The starting design is an 80-residue, three-helix minibinder modelled against a DUF7793 domain-containing protein from a Sphingobacteriaceae bacterium.

Target: MSFNSTELKQIVLPEGIVTLKTDGIVYVKYAVDTTVDLDVQARMLDAFNEITEKNYSPFLFEAEDGVTVTKEARDNAIVMEESTPCKATAVLVQNIAYAMIANFYVKFNKPKRPFKVFNKKNEAIEWLKLHL

Starting design: QKKTEKEYTKLAEEIIEELKEKQEKVIEKEGASEEEKKAIKEMIEALEKLLKKGNAKEVVQVLAIILLTMSISLYEILSQ

A model of the two together, with the target as the first chain:
Amino acid sequence: MSFNSTELKQIVLPEGIVTLKTDGIVYVKYAVDTTVDLDVQARMLDAFNEITEKNYSPFLFEAEDGVTVTKEARDNAIVMEESTPCKATAVLVQNIAYAMIANFYVKFNKPKRPFKVFNKKNEAIEWLKLHL
Amino acid sequence: QKKTEKEYTKLAEEIIEELKEKQEKVIEKEGASEEEKKAIKEMIEALEKLLKKGNAKEVVQVLAIILLTMSISLYEILSQ
């Protein structure tokens, strides 16, 4: 697998950056201290649809320090899942211990699309490429 | 917008309580194996241990990024 991908398109918002790279993966990073509410979800969803041109793509998600999600946005997760042009989801976390919690979430909830949590970016990208 | 330690603690406690409530409803509706029950208990205990150590920010951040992926939320499992 190659890690020499380059940027094809980028959408920069106050709440985060959405990047499509030559490897076909959409990279999403939420900005420091962002509170994700329904309005932020809507703007990020617009960016996801714009950058993919509504073509289903693998996504890598990560967040800077201090990112939180309001109760309303937590309750809206199914709508976001149904509306996002995502065919596989990788989440990058900084701590292996938290990956244990994420693995439980995935095992118990059996997501409708491939979903996996990683603490190493290279492994996340390798896994996402299986879903191109 | 930066959040205080008190705000993180309140959020972490709120989210953990939501997880406990949804866990109980899923077990009641669909049942759970002993392995699944043990895994759920260990997850909640790990989160509560982090909160006792003053790691409320880390608890919120891990759960926030999982929720941001929007695959399936623990908070919404019963609506499926």
């Amino acid at each position: 697998m190659s890690f020499n991908s380059t940027e094809l398109k980028q959408i920069v918002l106050p709440e985060g950056i959405v990047t499509l790279k030559t490897d076909g993966i959409v990279y999403v990073k939420y900005a420091v201290d962002t509170t994700v509410d329904l309005d932020v979800q809507a703007r990020m969803l617009d960016a996801f649809n714009e950058i993919t041109e509504k073509n289903y793509s693998p996504f890598l998600f990560e967040a800077e320090d201090g990112v939180t999600v309001t109760k309303e946005a937590r309750d809206n997760a199914i709508v976001m899942e149904e509306s996002t042009p995502c065919k596989a989801t990788a989440v990058l976390v900084q701590n292996i211990a938290y990956a244990m919690i994420a693995n439980f979430y995935v095992k118990f909830n059996k997501p409708k699309r491939p979903f996996k949590v990683f603490n190493k970016k290279n492994e996340a990208i390798e896994w996402l490429k299986l879903h191109l | 917008q930066k959040k205080t330690e008190k705000e993180y603690t309140k959020l972490a406690e709120e989210i953990i309580e939501e997880l406990k409530e949804k866990q109980e409803k899923v077990i009641e509706k669909e049942g759970a194996s002993e392995e699944e029950k043990k895994a759920i208990k260990e997850m909640i205990e790990a989160l509560e241990k982090l909160l006792k150590k003053g790691n409320a920010k880390e608890v919120v951040q891990v759960l926030a990024i999982i929720l941001l992926t929007m695959s399936i939320s623990l908070y919404e499992i019963l609506s499926q």

The binder's third helix lies across the site, between target Thr68 and Arg74 on one side and Tyr98 and Asn109 on the other. Its first helix forms salt bridges with target Lys71 and Arg74, and its second meets target Ile101, Phe104 and Phe108. All structures and effects described here are computed, and none has been confirmed by experiment.

Mutations are always in the binder. Each mutant is made from, and compared with, the working design, the best one so far.

## Mutant 1: E14W, I66E, L67D

Glu14 pairs with target Arg74, Leu67 rests against that arginine, and Ile66 touches target Ala102. With all three replaced, predicted affinity is far lower, and the model cannot place the binder reliably. Putting two carboxylates at nonpolar contact positions is probably costly, though the loss of Glu14 may contribute.

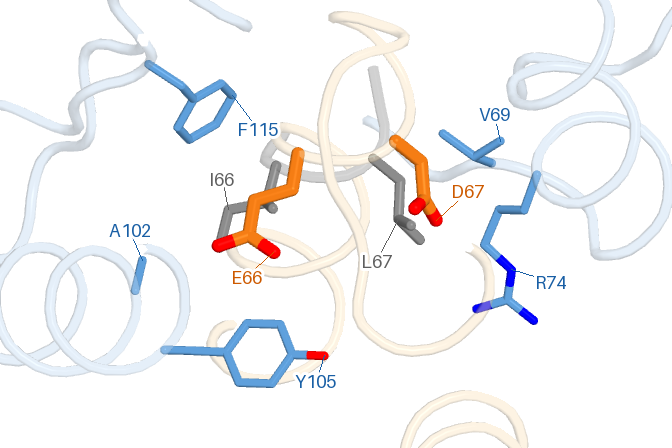
I66E and L67D near target Arg74, Ala102 and Tyr105, with old side chains gray, new ones orange and target residues blue. Each close-up shows one of several predicted models, with close polar atoms joined by dashes; the discussion ignores those that don't recur across predictions.

## Mutant 2: M43F, E58M, Q61N

Met43 contacts target Phe104, Glu58 contacts target Tyr98, and Gln61 grazes the target loop from Glu64 to Val67. Together the mutations are predicted to be harmless but bring no gain. Phe43 trades Phe104 for target Ile101 and Tyr105, Met58 stays on Tyr98, and Asn61 remains peripheral, suggesting an even exchange of contacts.

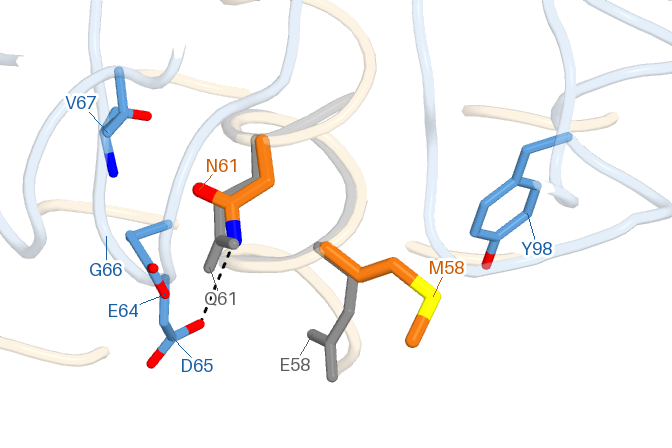
Q61N and E58M with target Glu64 through Val67 and Tyr98.

## Mutant 3: V59M, I65M, M70W

Val59 and Met70 only brush target Tyr98 and Ala77, respectively, while Ile65 sits against target Glu62 and Val91. Predicted affinity is essentially unchanged. Met59 settles on Tyr98, Met65 reaches target Tyr30, Phe61 and Ala63, and Trp70 spreads over target Tyr105, Val106, Asn109 and Phe115. Why this broader contact brings no benefit is unclear.

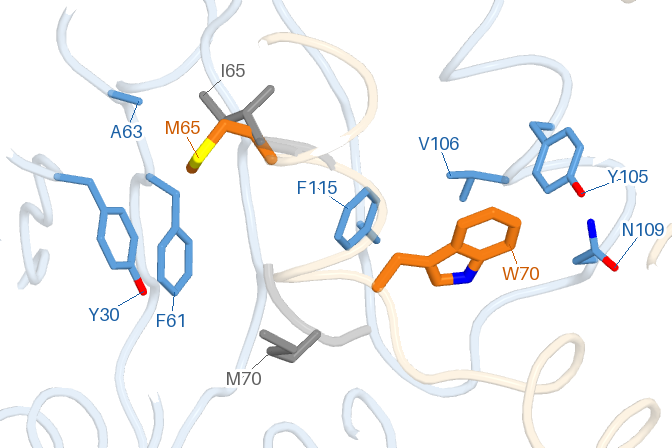
M70W and I65M with target Tyr30, Phe61, Tyr105 and Phe115.

## Mutant 4: E14K, E36K, Q80F

Of the residues replaced, only Glu14 has a steady partner, target Arg74. This mutant is a poorer predicted binder. Lys36 gains contact with target Phe108, but Lys14 and Phe80 find none. A likely cause is the charge reversal at position 14, which removes a salt bridge and leaves a cation near the arginine.

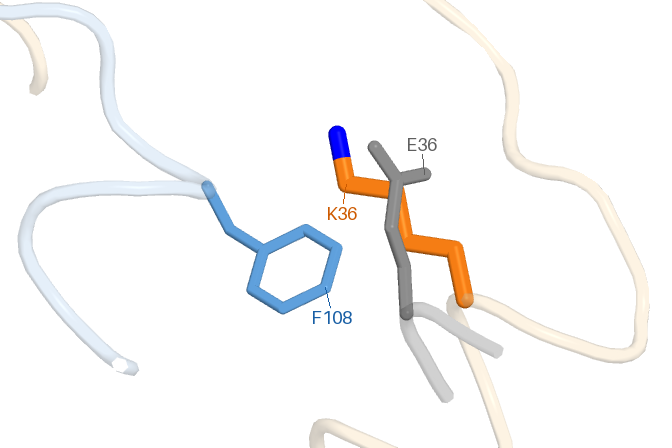
E36K beside target Phe108.

## Mutant 5: M43N, L67F, E76D

Met43, Leu67 and Glu76 lie against target Phe104, Arg74 and Ile78, respectively. The combination is computed to be favorable and becomes the working design. Asn43 touches both Phe104 and target Ile101, Phe67 stays on Arg74, and Asp76 only skims target Lys112. Binder Glu30 also gains a salt bridge with target Lys110. The added contacts may explain the gain, but no single mutation can be credited.

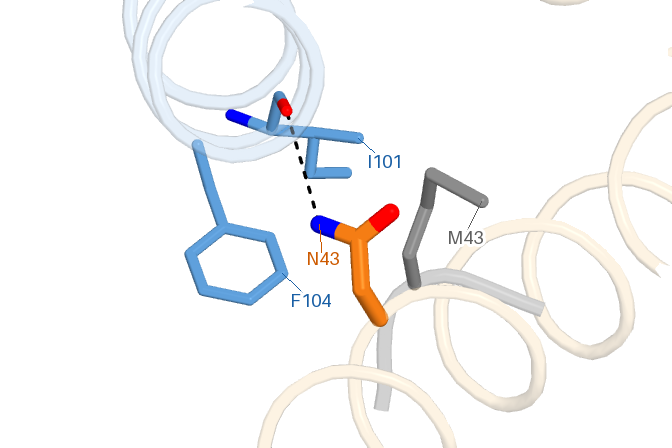
M43N with target Ile101 and Phe104.

## Mutant 6: E18L, E58D, L74S

Glu18 forms salt bridges with target Lys71 and Arg74, Glu58 touches target Tyr98, and Leu74 lightly meets target Asn109. These mutations are predicted to destabilize the complex. Asp58 keeps Tyr98, but Leu18 and Ser74 have no lasting partners, and binder Ile15 leaves Arg74. Removing the acid that faces this basic patch is a plausible cause.

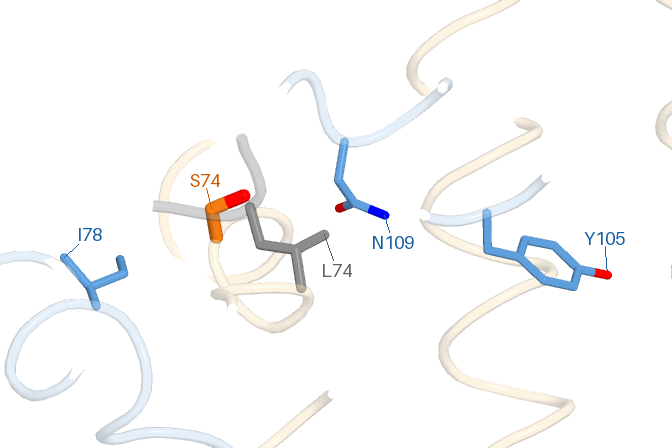
L74S near target Ile78, Tyr105 and Asn109.

## Mutant 7: K3G, L47F, S71T

Lys3 hydrogen-bonds to target Thr35 and leans on target Thr68, Leu47 contacts target Ile101, and Ser71 hydrogen-bonds to target Glu81. Predicted affinity is lower. Phe47 stays on Ile101, but Gly3 makes no contact and Thr71 exchanges the hydrogen bond for packing against target Ala77. The lost polar contacts may outweigh those gained elsewhere.

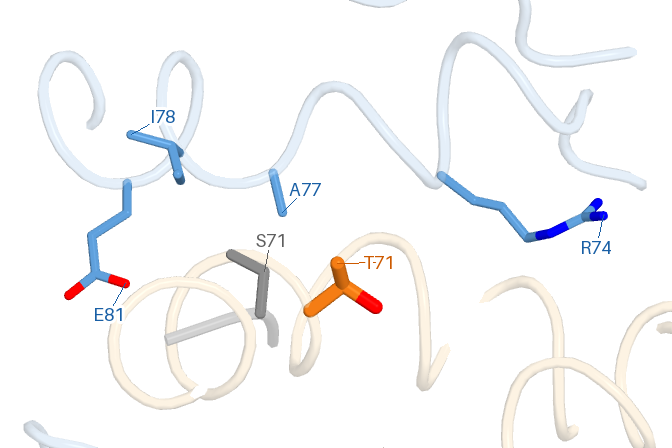
S71T with target Arg74, Ala77, Ile78 and Glu81.

## Mutant 8: E18G, V26M, A64M

Alongside the salt-bridging Glu18, this mutant replaces Val26, on target Phe108, and Ala64, on target Thr68 and Val69. The set is predicted to be harmful. Both methionines keep the old partners, and Met64 also reaches target Arg74. As in mutant 6, the Glu18 salt bridges and binder Ile15's contact with Arg74 disappear. Glycine may also weaken the helix.

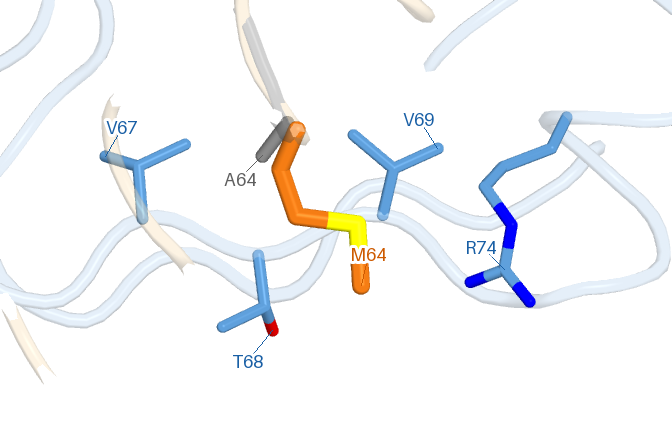
A64M with target Val67, Thr68, Val69 and Arg74.

## Mutant 9: E58L

Glu58, which lies against target Tyr98, is mutated alone. Predicted affinity holds about level. Leu58 contacts target Ile96 instead. Together with mutant 2, this suggests that position 58 does not need its negative charge.

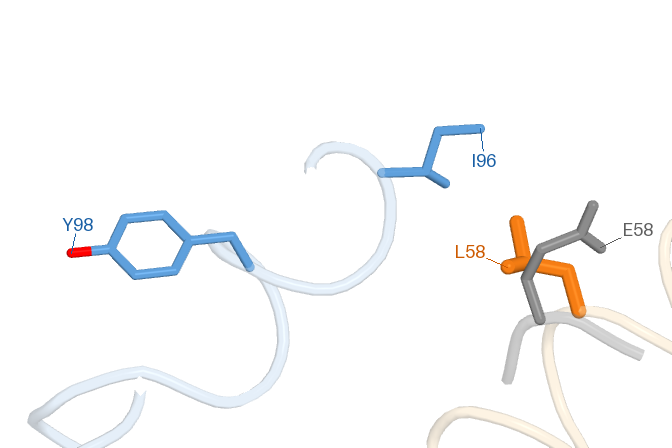
E58L with target Ile96 and Tyr98.

## Mutant 10: A64I, F67L, D76K

Ala64 sits on target Thr68 and Val69, Phe67 on target Arg74, and Asp76 just within reach of target Lys112. The result is a better predicted binder and the new working design.

Ile64 and the restored Leu67 keep the same partners, while Lys76 forms a salt bridge with target Glu81 despite lying near Lys112. The binder also shifts, bringing its Lys2 to target Asp33 and its Tyr8 into a hydrogen bond with the backbone of target Gly66. Fuller packing at position 64 and the new polar contacts could each contribute.

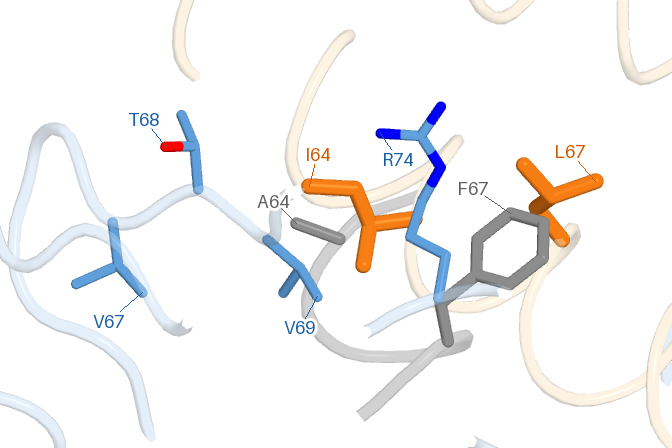
A64I and F67L with target Thr68, Val69 and Arg74.

## Mutant 11: Y8W, N43P, I77L

Tyr8 bonds to the target Gly66 backbone and touches target Thr68. Asn43 now contacts target Ile101, Phe104 and Tyr105, while Ile77 has no steady partner. The change is computed to be unfavorable. Trp8 retains the packing but not the hydrogen bond, and binder Lys2 and Lys3 lose contacts, suggesting a loosened amino terminus. Pro43 keeps its neighbors but may strain the helix.

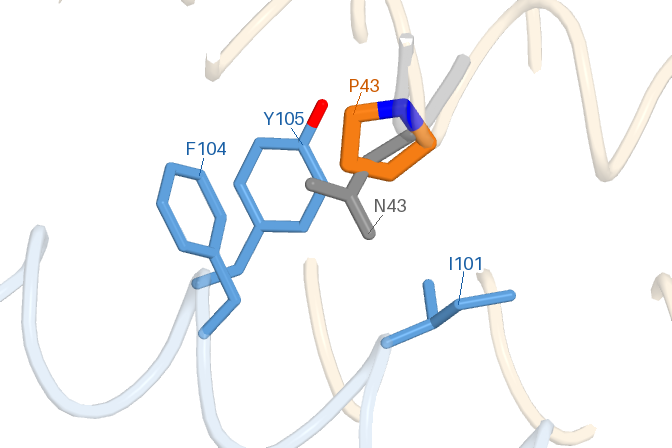
N43P with target Ile101, Phe104 and Tyr105.

## Mutant 12: Y8W, I40F, N43F

Tyr8 and Asn43 are replaced again, now with Ile40, which contacts target Phe104 and Phe108 and bonds through its backbone to target Tyr105. This mutant is a poorer predicted binder. The binder shifts, and both new phenylalanines touch Tyr105 but not Phe104, perhaps because two rings crowd this surface. The amino-terminal losses of mutant 11 recur, casting suspicion on the shared Y8W without isolating it.

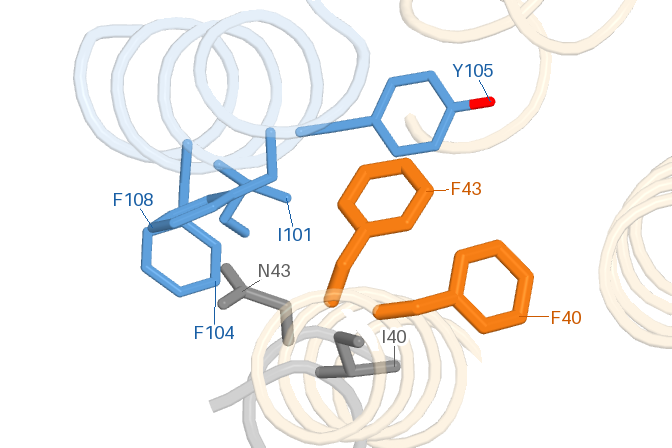
N43F and I40F with target Ile101, Phe104, Tyr105 and Phe108.

## Mutant 13: Q23G, A39G, Y75N

Gln23, Ala39 and Tyr75 rest against target Phe108, Phe104 and Ile78, respectively. Predicted affinity is much lower. The glycines make little or no contact, Asn75 bonds to the backbone of target Asp75, and the binder moves, breaking the hydrogen bond from its Tyr8. Lost hydrophobic packing and more flexible helices probably both count.

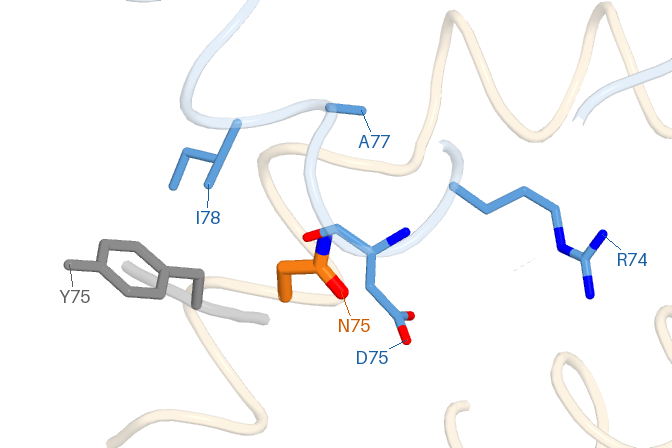
Y75N with target Arg74, Asp75, Ala77 and Ile78.

## Mutant 14: S71N

In the working design, Ser71 now only grazes target Arg74. This single mutation is predicted to stabilize the complex and is carried forward. Asn71 hydrogen-bonds to the backbone of Arg74, so its amide likely reaches a partner that the shorter serine misses.

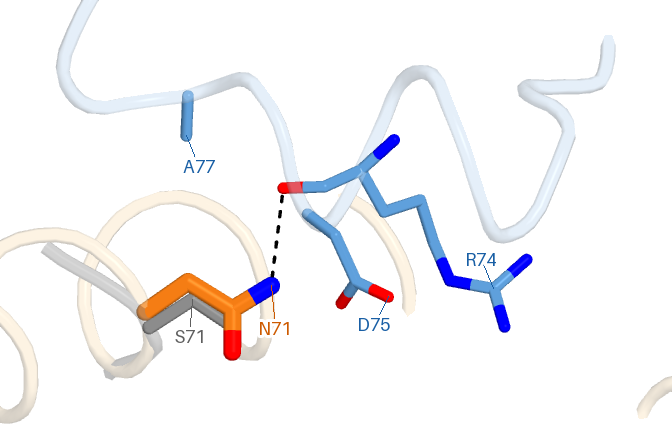
S71N with target Arg74, Asp75 and Ala77.

## Mutant 15: Q1N, L68M, I72V

Gln1 brushes target Asp33, Leu68 contacts target Arg74, and Ile72 lies against target Ala77, Ile78 and Glu81. Predicted affinity is higher, and all three mutations join the working design. Asn1 stays peripheral and Val72 keeps the same partners. Met68 recovers a contact with Ala77 lost in mutant 14. Its flexible chain may fit better, though its share of the gain is unknown.

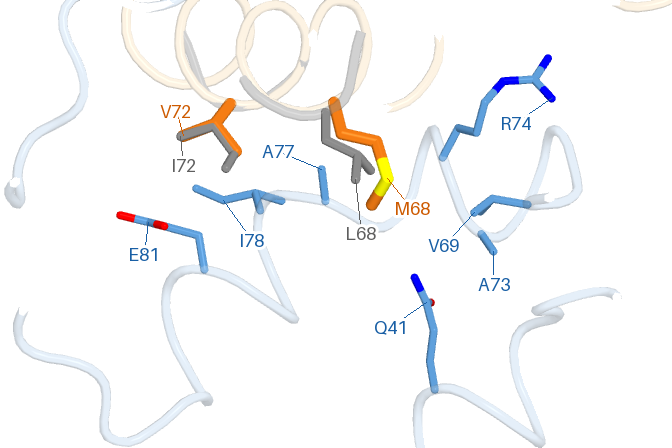
I72V and L68M with target Arg74, Ala77, Ile78 and Glu81.

## Mutant 16: T69S

Thr69 hydrogen-bonds to target Asn109 and fits against both it and target Phe115. Removing its methyl group is predicted to be very harmful. Ser69 loses the hydrogen bond and Phe115, and only skims Asn109 and target Val106. The methyl probably both fills space and orients the hydroxyl.

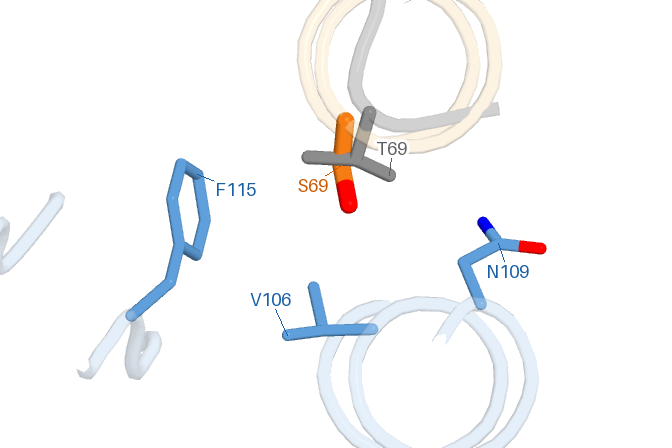
T69S with target Val106, Asn109 and Phe115.

## What the target asks of a binder

The best design is mutant 15, a far better predicted binder than the start, with a confidently modelled interface. It carries Q1N, M43N, A64I, L68M, S71N, I72V and E76K.

Final design: NKKTEKEYTKLAEEIIEELKEKQEKVIEKEGASEEEKKAIKENIEALEKLLKKGNAKEVVQVLIIILMTMNVSLYKILSQ

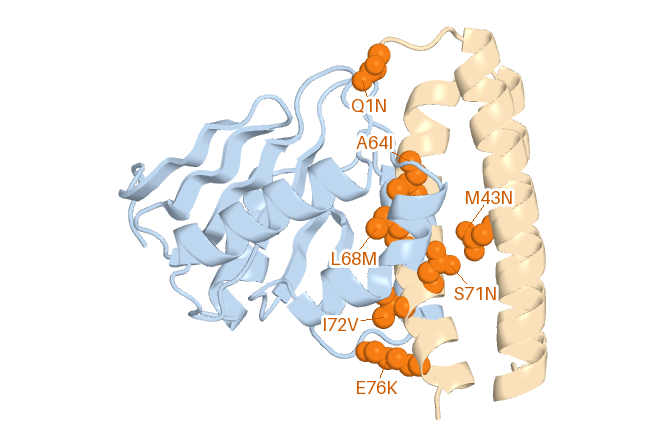
The final complex, with the target pale blue, the binder pale orange and side chains that differ from the start as orange spheres.

The predictions favor a largely nonpolar third helix with well-placed hydrogen bonds. The clearest evidence is for threonine over serine at binder position 69, facing target Asn109 and Phe115, and asparagine over serine at 71, reaching the target Arg74 backbone. Around them, the favored design has aliphatic side chains at 64 through 68 and at 72, covering target Val69, Val91, Ala102, Arg74 and Ala77, with Tyr75 on target Ile78.

Grouped mutations give less certain support for an acid at binder position 18, opposite target Lys71 and Arg74, and for Lys3 and Tyr8 as hydrogen-bond donors near target Thr35 and Gly66. They also favor modest side chains at 39, 40 and 43 against the target's aromatic helix face. Position 58 appears tolerant.

The predictions argue against acids at 66 and 67, a cation at 14, glycine or proline at helical contact positions, and added bulk that costs a hydrogen bond.